# Shaping an antibody against a lipocalin-like protein

The target is a lipocalin-like domain-containing protein from Deefgea, possibly a single domain of it. The site is a patch of beta strands, rich in aromatic side chains and bordered by polar loops and short helices. The binder is an antibody Fv. All structures and outcomes here are computed rather than measured, so read every effect on binding as a prediction.

Target sequence: MSQSSKPSMLGSWQLVTGECRDDSSGEQVQYQAVQCRSLKVLSETHFSFITYQGGEFYFAAGGRYCCEGEQYTEWLDFASHPSMQNREFVFQFRIEGDLWHNTRWENGVQVEHEIWRRLDAQ

Starting Fv: VH: EVQLQQSGPELVRPGASMKISCKASGYMLLGAYMNWVKQSHGKNLEWIGLIKEYPGSTSYNQKFKGKATLTVDKSSSTAYMELLSLTSEDSAVYYCARYDRFIDYHIILNYWGQGTTLTVSS VL: QAVVTQESALTTSPGETVTLTCRSSTGAYTKYHSANWVQEKPDHLFTGLIGGRGSLNPGVPARFSGSLIGDKAALTITGAQTEDEAIYFCALTAKGRQVFGGGTKLTVL

Here is the predicted structure of the unmutated complex.
Amino acid sequence: MSQSSKPSMLGSWQLVTGECRDDSSGEQVQYQAVQCRSLKVLSETHFSFITYQGGEFYFAAGGRYCCEGEQYTEWLDFASHPSMQNREFVFQFRIEGDLWHNTRWENGVQVEHEIWRRLDAQ
Amino acid sequence: EVQLQQSGPELVRPGASMKISCKASGYMLLGAYMNWVKQSHGKNLEWIGLIKEYPGSTSYNQKFKGKATLTVDKSSSTAYMELLSLTSEDSAVYYCARYDRFIDYHIILNYWGQGTTLTVSS
Amino acid sequence: QAVVTQESALTTSPGETVTLTCRSSTGAYTKYHSANWVQEKPDHLFTGLIGGRGSLNPGVPARFSGSLIGDKAALTITGAQTEDEAIYFCALTAKGRQVFGGGTKLTVL
């Protein structure tokens, strides 16, 4: 599934913005408001990322990924928290120029929207 | 795997104070929430309050303000609840319940301690 | 202040699909609120099942799932087993507070 027919996922990506639903309030929360910074690196077959919150290490994971149609799937073969290992996460994705949009859906509701920018260009 | 180990059962006199410990093992996640819950004979669960492992801030159920004090010792991964001015109404089983919140993927996992039985005898 | 309501008791049979529900008095459970589910077995043994928005705890059998159905949070057991006989509590987490339901006793005959 990780072949040359994949779009330009290869490379380094920096989290630009995103939003999620805060489970305690039910409101949308912007990632910038919680000082979330993340770097994601993709090879042809694997991803890895490190996330910092408020200038401190928060979470890291890595593993296999696959793109098929409009779906981007990550398998967390490794995670900094053991309860997150071996989990699978499926996103709908699109790439518009140097921006990678990921959305995750649960029960027909968008629960996450991330925008990543490619770092290869100056 | 995250596991929570609470201190053993206690028999105390009315008017005393006591401290229940809850030691987390496995993995520590910055931003974890430690909740405390009281279970009375009627099987009712009452939320007492929470403490955030970082920065140590607390939130209490109004009913338990002045009765319970929550603290955490990050170096030993141990949370504490102190109960003051004990009466027979405080006889119950008390639980710590840790919520690991992952801003990435927006997942919340919860883990429960084995419970601590408190008997306040007159 | 919120009151969380659950069925007091439900009965099912091995292999059946059963759904437990959880409703808040302050409003409908919607896509914007989370519910946590915990199982209590004899001798005060509590096991976290669902931590929010359907997140399944590690080691919990795949037959358990959490969802929203209309204005309620739901715990579904697809293909119930005799060992699933237990008391199930839901908790609403809102505005930094937790409110527990009264628990549902599930009997598997």

H: and L: mark heavy- and light-chain residues, numbered sequentially along each chain; residues without a prefix belong to the target. Each trial is compared with the parent sequence, the best design up to that point.

## CDR-H3 and the aromatic patch

Trial 1: What does H:Tyr105Glu + L:Ser34Gly do?

Result: Predicted binding is weaker, and the pair is dropped. In CDR-H3, H:Tyr105 lies among Phe49, Leu76, Met84, Phe89 and Phe91 and hydrogen-bonds to Glu74, while L:Ser34 in CDR-L1 touches Asp23. The variant cannot be placed reliably. Burying a negative charge near Glu74 is probably costly, though the glycine may contribute.

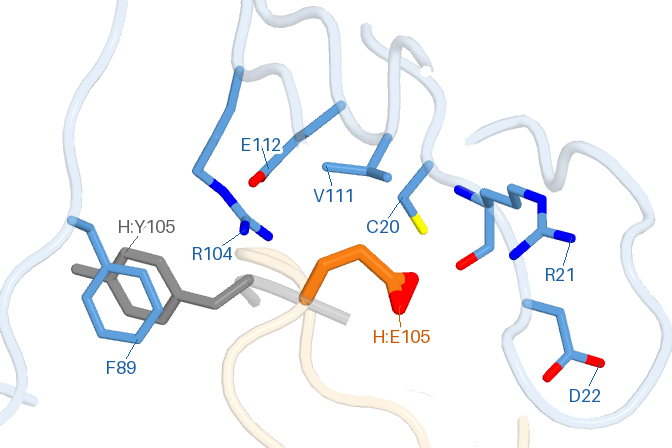
H:Tyr105Glu near Phe89, Arg104 and Glu112, with the old side chain gray, the new one orange and target residues blue. These views use one predicted model apiece and draw its polar contacts as dashes; the text goes by what most predictions agree on, which may be fewer bonds.

Trial 2: How does H:Asp100Glu fare?

Result: The design ranks better and becomes the parent sequence. Both acids hydrogen-bond to His81. Glutamate's extra reach may let the neighbouring loops settle, as H:Tyr27 gains a backbone hydrogen bond to His81 and H:Ile103 meets Gln53.

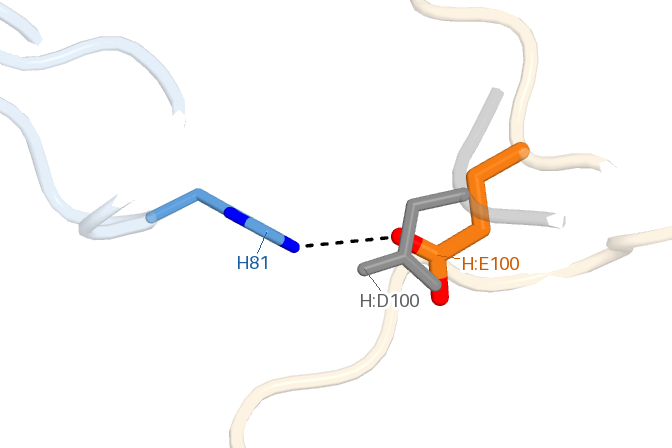
H:Asp100Glu beside His81.

Trial 3: What follows from H:Phe102Leu + L:Lys31Thr?

Result: By the model, this variant is far less likely to bind, so it is discarded. H:Phe102 rests against Phe59, His81 and Met84, and L:Lys31 in CDR-L1 against Val109. With no dependable structure for the variant, the cause stays open.

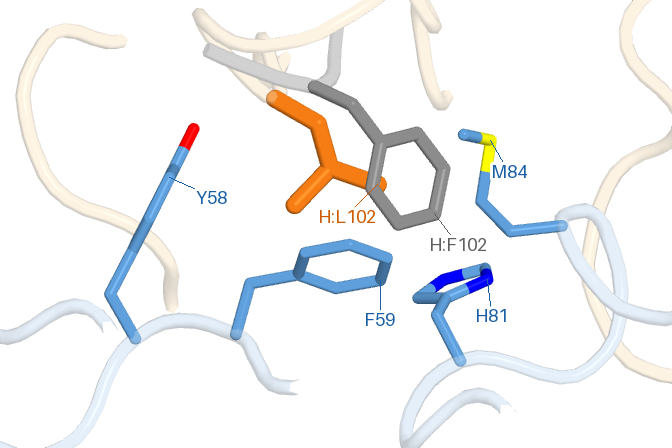
H:Phe102Leu with Tyr58, Phe59, His81 and Met84.

Trial 4: And H:Phe102Leu + H:Ile103Phe?

Result: It ranks worse, and the parent sequence stays. Leucine trades His81 for Tyr58, and H:Glu100 loses its bond to His81. The ring at H:103 keeps Tyr58 but reaches Val34 and Cys36 instead of Gln53. The added bulk may displace the loop, though the two effects cannot be separated.

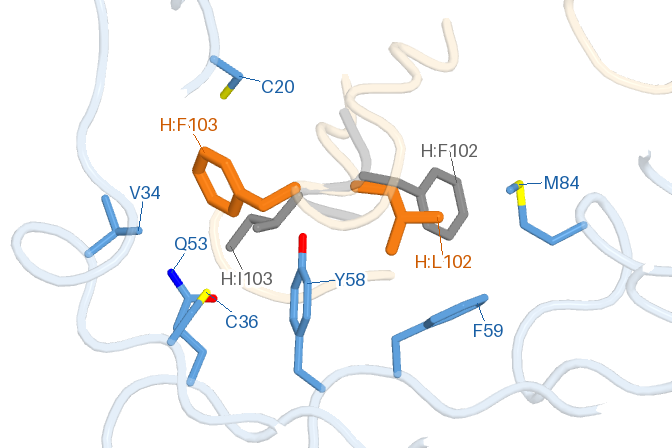
H:Phe102Leu + H:Ile103Phe near Val34, Cys36, Tyr58 and Phe59.

Trial 5: What changes with H:Asp104Ile?

Result: Predicted binding is about the same, and the replacement is not kept. Aspartate hydrogen-bonds to Thr51 beside Phe49 and Phe59; isoleucine simply leans on Thr51 and Tyr58. Removing a charge from these aromatic surroundings may offset the lost bond.

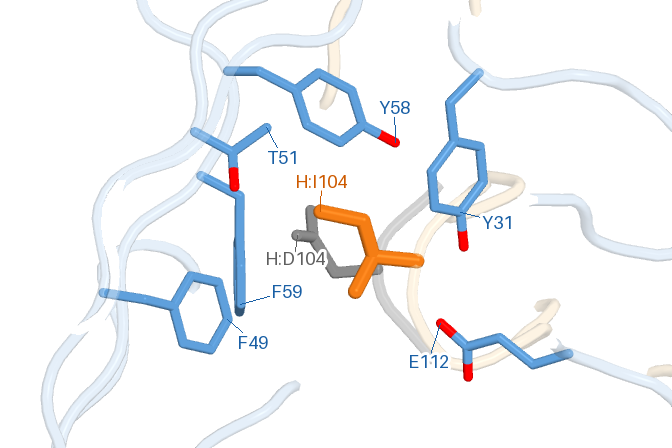
H:Asp104Ile near Phe49, Thr51, Tyr58 and Phe59.

## The Ser83 to Phe89 edge

Trial 6: What is the effect of H:Ile107His + L:Gly96Gln?

Result: The design is less likely to bind, by the model, and is set aside. H:Ile107 covers Met84 and Phe89; histidine gives up Phe89 and hydrogen-bonds to Arg87. In CDR-L3, the glutamine adds contact with Ser25 and a backbone bond to Ser24, while H:Glu100 loses its bond to His81. The new polar links seem not to repay these losses.

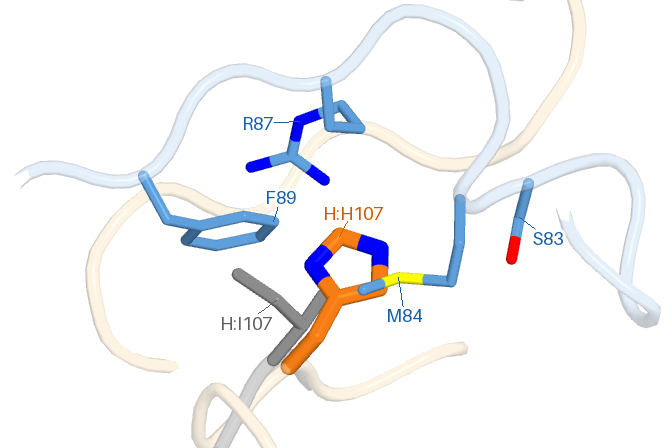
H:Ile107His with Met84, Arg87 and Phe89.

Trial 7: What about H:Ile107Phe?

Result: Predicted binding weakens, so isoleucine stays. Phenylalanine retains Met84 and Phe89 and adds Arg87, so lost contacts do not explain the outcome. This spot may suit a compact aliphatic group better than a ring.

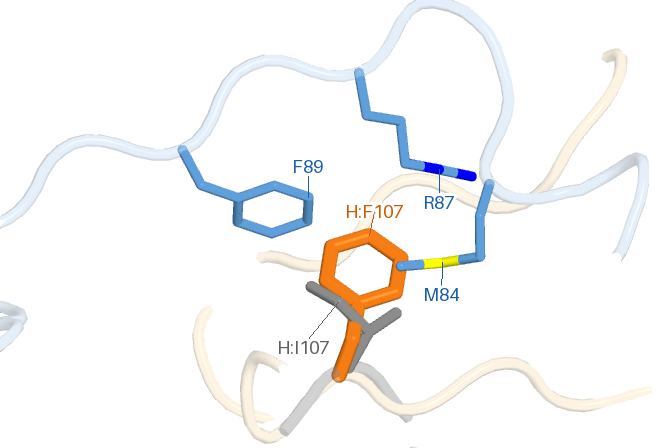
H:Ile107Phe against Met84, Arg87 and Phe89.

Trial 8: How does H:Leu109Tyr + L:Gly52Ala compare?

Result: The pair ranks worse and is not adopted. H:Leu109 only grazes Ser83 and Arg87, whereas tyrosine rests on Ser83 and hydrogen-bonds to Arg87. The alanine in CDR-L2 moves closer against Asp23, but nearby L:Leu56 loses its backbone bond to Arg87. CDR-L2 may be disturbed, although neither replacement is tested alone.

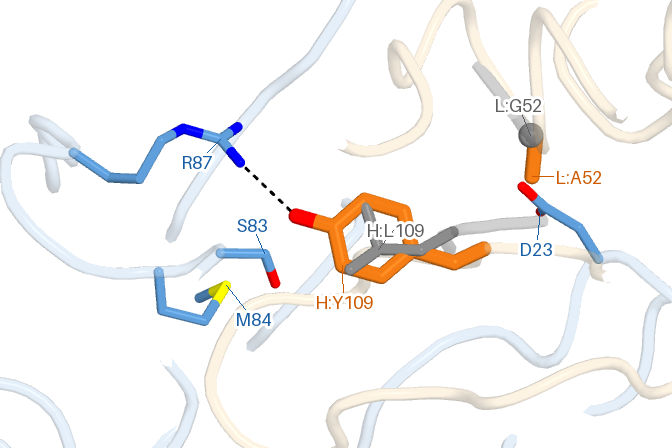
H:Leu109Tyr + L:Gly52Ala near Asp23, Ser83 and Arg87.

## The middle of CDR-H3

Trial 9: What comes of H:Ile103Leu + H:Asp104His?

Result: Predicted binding is stronger, and both enter the parent sequence. H:Leu103 keeps Tyr31 and Tyr58, exchanges Gln53 for Cys20 and adds a backbone bond to Tyr31. H:His104 preserves the hydrogen bond to Thr51 while lying against Phe49 and Tyr58. Histidine plausibly combines aspartate's bonding with isoleucine's packing, but the credit belongs to the pair.

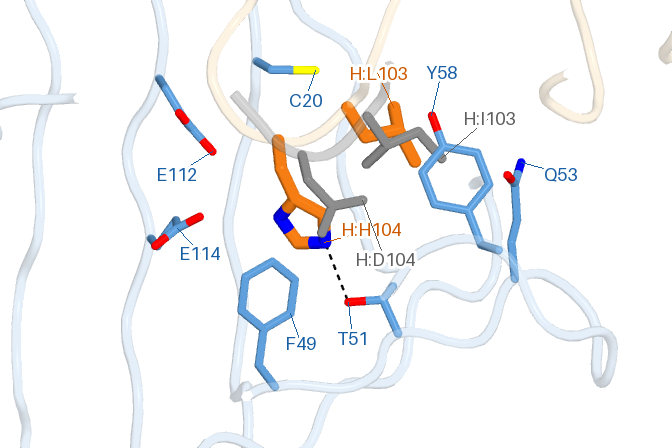
H:Ile103Leu + H:Asp104His among Cys20, Phe49, Thr51 and Tyr58.

Trial 10: What does H:His106Phe do?

Result: The model finds binding less likely, and histidine is retained. It hydrogen-bonds to Asp23, Glu106 and the backbone of Arg21. Phenylalanine lies along Cys20 to Asp23 and against Val111 but cannot make those bonds, probably leaving the acidic groups poorly satisfied.

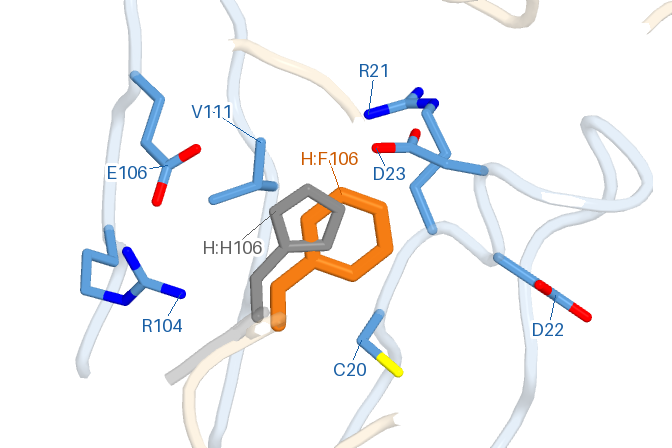
H:His106Phe near Arg21, Asp23, Glu106 and Val111.

Trial 11: How does H:Phe102Leu + L:Lys31Thr fare in the current parent sequence?

Result: It ranks worse and is left out. Leucine again shifts from His81 to Tyr58. L:Lys31 has no lasting contact here, and threonine only brushes Asn107 and Val109. H:Glu100 loses its bond to His81 and H:His106 its bonds to Asp23 and Glu106, suggesting an unhelpful shift of CDR-H3.

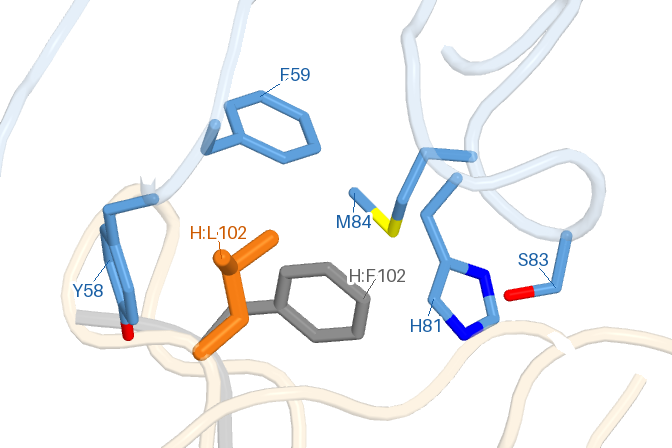
H:Phe102Leu with Tyr58, Phe59, His81 and Met84.

## CDR-H1 and the flanks of CDR-H3

Trial 12: What happens with H:Tyr27Ser + H:Tyr33His + L:Asn57Tyr?

Result: Predicted binding is much weaker, and none is kept. In CDR-H1, H:Tyr27 lies on Pro82 with a backbone bond to His81, and H:Tyr33 hydrogen-bonds to Asp22. L:Asn57 in CDR-L2 skims Arg87. None of the new residues holds a steady contact, so the loss of the CDR-H1 anchors is a likely cause.

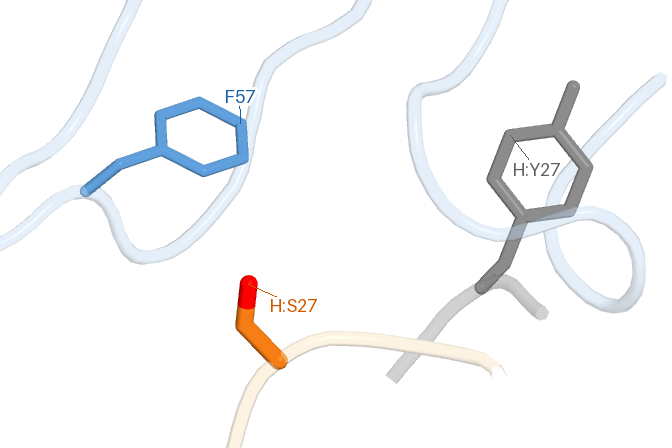
H:Tyr27Ser near Phe57, with the old binder laid onto the new pose.

Trial 13: Where does H:Leu30Pro + H:Phe102Leu + H:Leu109Phe lead?

Result: The design is more likely to bind, by the model, and all three are carried forward. In CDR-H1, proline meets Tyr58 where leucine met Glu56. H:Leu102 again leaves His81 for Tyr58, and H:Glu100 loses its bond, but H:Phe109 now covers His81 and Ser83, which leucine hardly reached. That cover may compensate, which would explain why H:Phe102Leu fares differently with these partners.

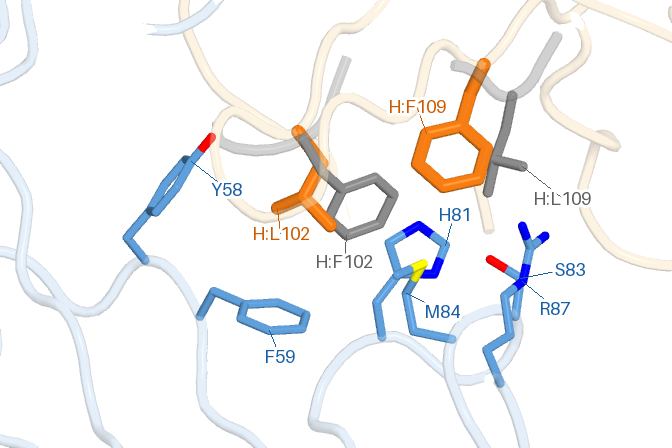
H:Phe102Leu + H:Leu109Phe near Tyr58, Phe59, His81 and Ser83.

Trial 14: What does H:Arg101Gln + H:Phe109Tyr bring?

Result: This pair ranks better and joins the parent sequence. Arginine's salt bridge to Asp22 gives way to glutamine's hydrogen bonds with the backbone of Arg21 and with Asp23, while H:Lys52 in CDR-H2 takes over the bridge. H:Tyr109 leaves His81 but hydrogen-bonds to Ser83, and H:Tyr27 regains a backbone bond to His81. Tyrosine at H:109 was part of a losing pair in trial 8, so its value may depend on its neighbours.

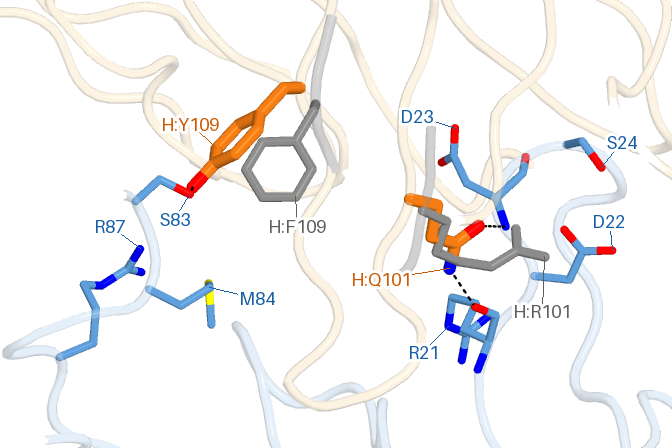
H:Arg101Gln + H:Phe109Tyr near Arg21, Asp22, Asp23 and Ser83.

Trial 15: What is the effect of H:Tyr27Asn?

Result: The variant ranks far worse, and tyrosine stays. Asparagine loses both the backbone bond to His81 and the packing on His81 and Pro82, only grazing Glu56. As trial 12 hinted, a large ring seems needed to hold CDR-H1 here.

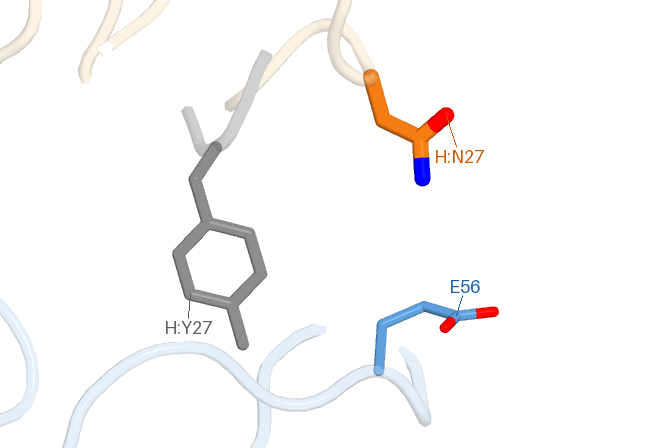
H:Tyr27Asn near Glu56, with the old binder laid onto the new pose.

## The CDR-L2 rim

Trial 16: How does L:Arg53Ser compare?

Result: Predicted binding is essentially unchanged, so the parent sequence stands. Arginine touches Val109 but sits near the like-charged Arg21; serine just reaches Asn107. Relieved repulsion may balance the lost packing.

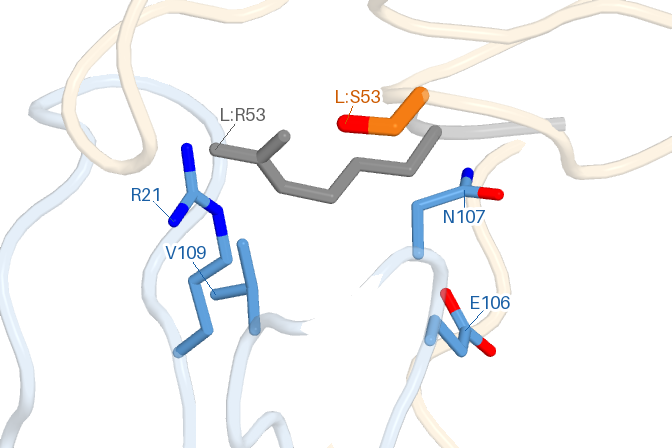
L:Arg53Ser near Arg21, Asn107 and Val109.

## What the target wants

The best design comes from trial 14 and ranks far better than the start, with a confidently modelled interface. It carries H:Leu30Pro + H:Asp100Glu + H:Arg101Gln + H:Phe102Leu + H:Ile103Leu + H:Asp104His + H:Leu109Tyr.

Final Fv: VH: EVQLQQSGPELVRPGASMKISCKASGYMLPGAYMNWVKQSHGKNLEWIGLIKEYPGSTSYNQKFKGKATLTVDKSSSTAYMELLSLTSEDSAVYYCARYEQLLHYHIIYNYWGQGTTLTVSS VL: QAVVTQESALTTSPGETVTLTCRSSTGAYTKYHSANWVQEKPDHLFTGLIGGRGSLNPGVPARFSGSLIGDKAALTITGAQTEDEAIYFCALTAKGRQVFGGGTKLTVL

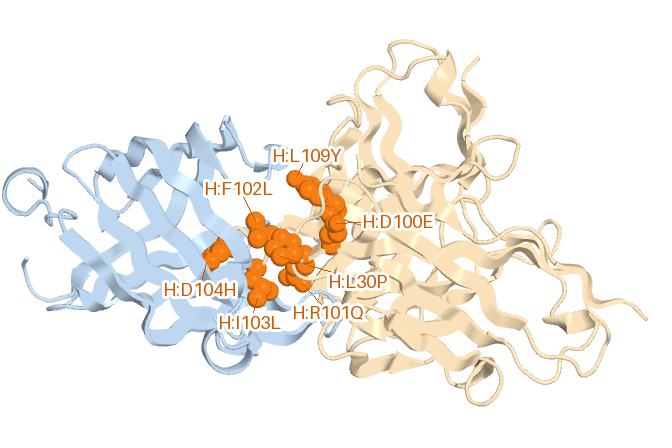
The final complex, with the target pale blue, the binder pale orange and side chains that differ from the start as orange spheres.

The predictions favor a CDR-H3 that covers the hydrophobic patch and hydrogen-bonds to the polar groups within it. H:Tyr105 sits among the phenylalanines and bonds to Glu74, H:Ile107 covers Met84 and Phe89, and H:His104 pairs ring packing with a bond to Thr51. Leucines at H:102 and H:103 lie against Tyr58, though each succeeded only in combination.

Around the rim, the predictions favor the ring of H:Tyr27 on His81 and Pro82, and hydrogen-bonding side chains elsewhere: H:His106 for Glu106, H:Gln101 for Arg21 to Asp23, and, in this setting, H:Tyr109 for Ser83. Glutamate is preferred to aspartate at H:100, although its bond to His81 does not persist. L:53 tolerates serine.

They argue against a small polar residue at H:27, phenylalanine at H:106, a ring at H:107 and, less certainly, an acid at H:105. Extra contacts alone do not ensure stronger predicted binding, and a replacement that loses in one combination can belong to a better design in another.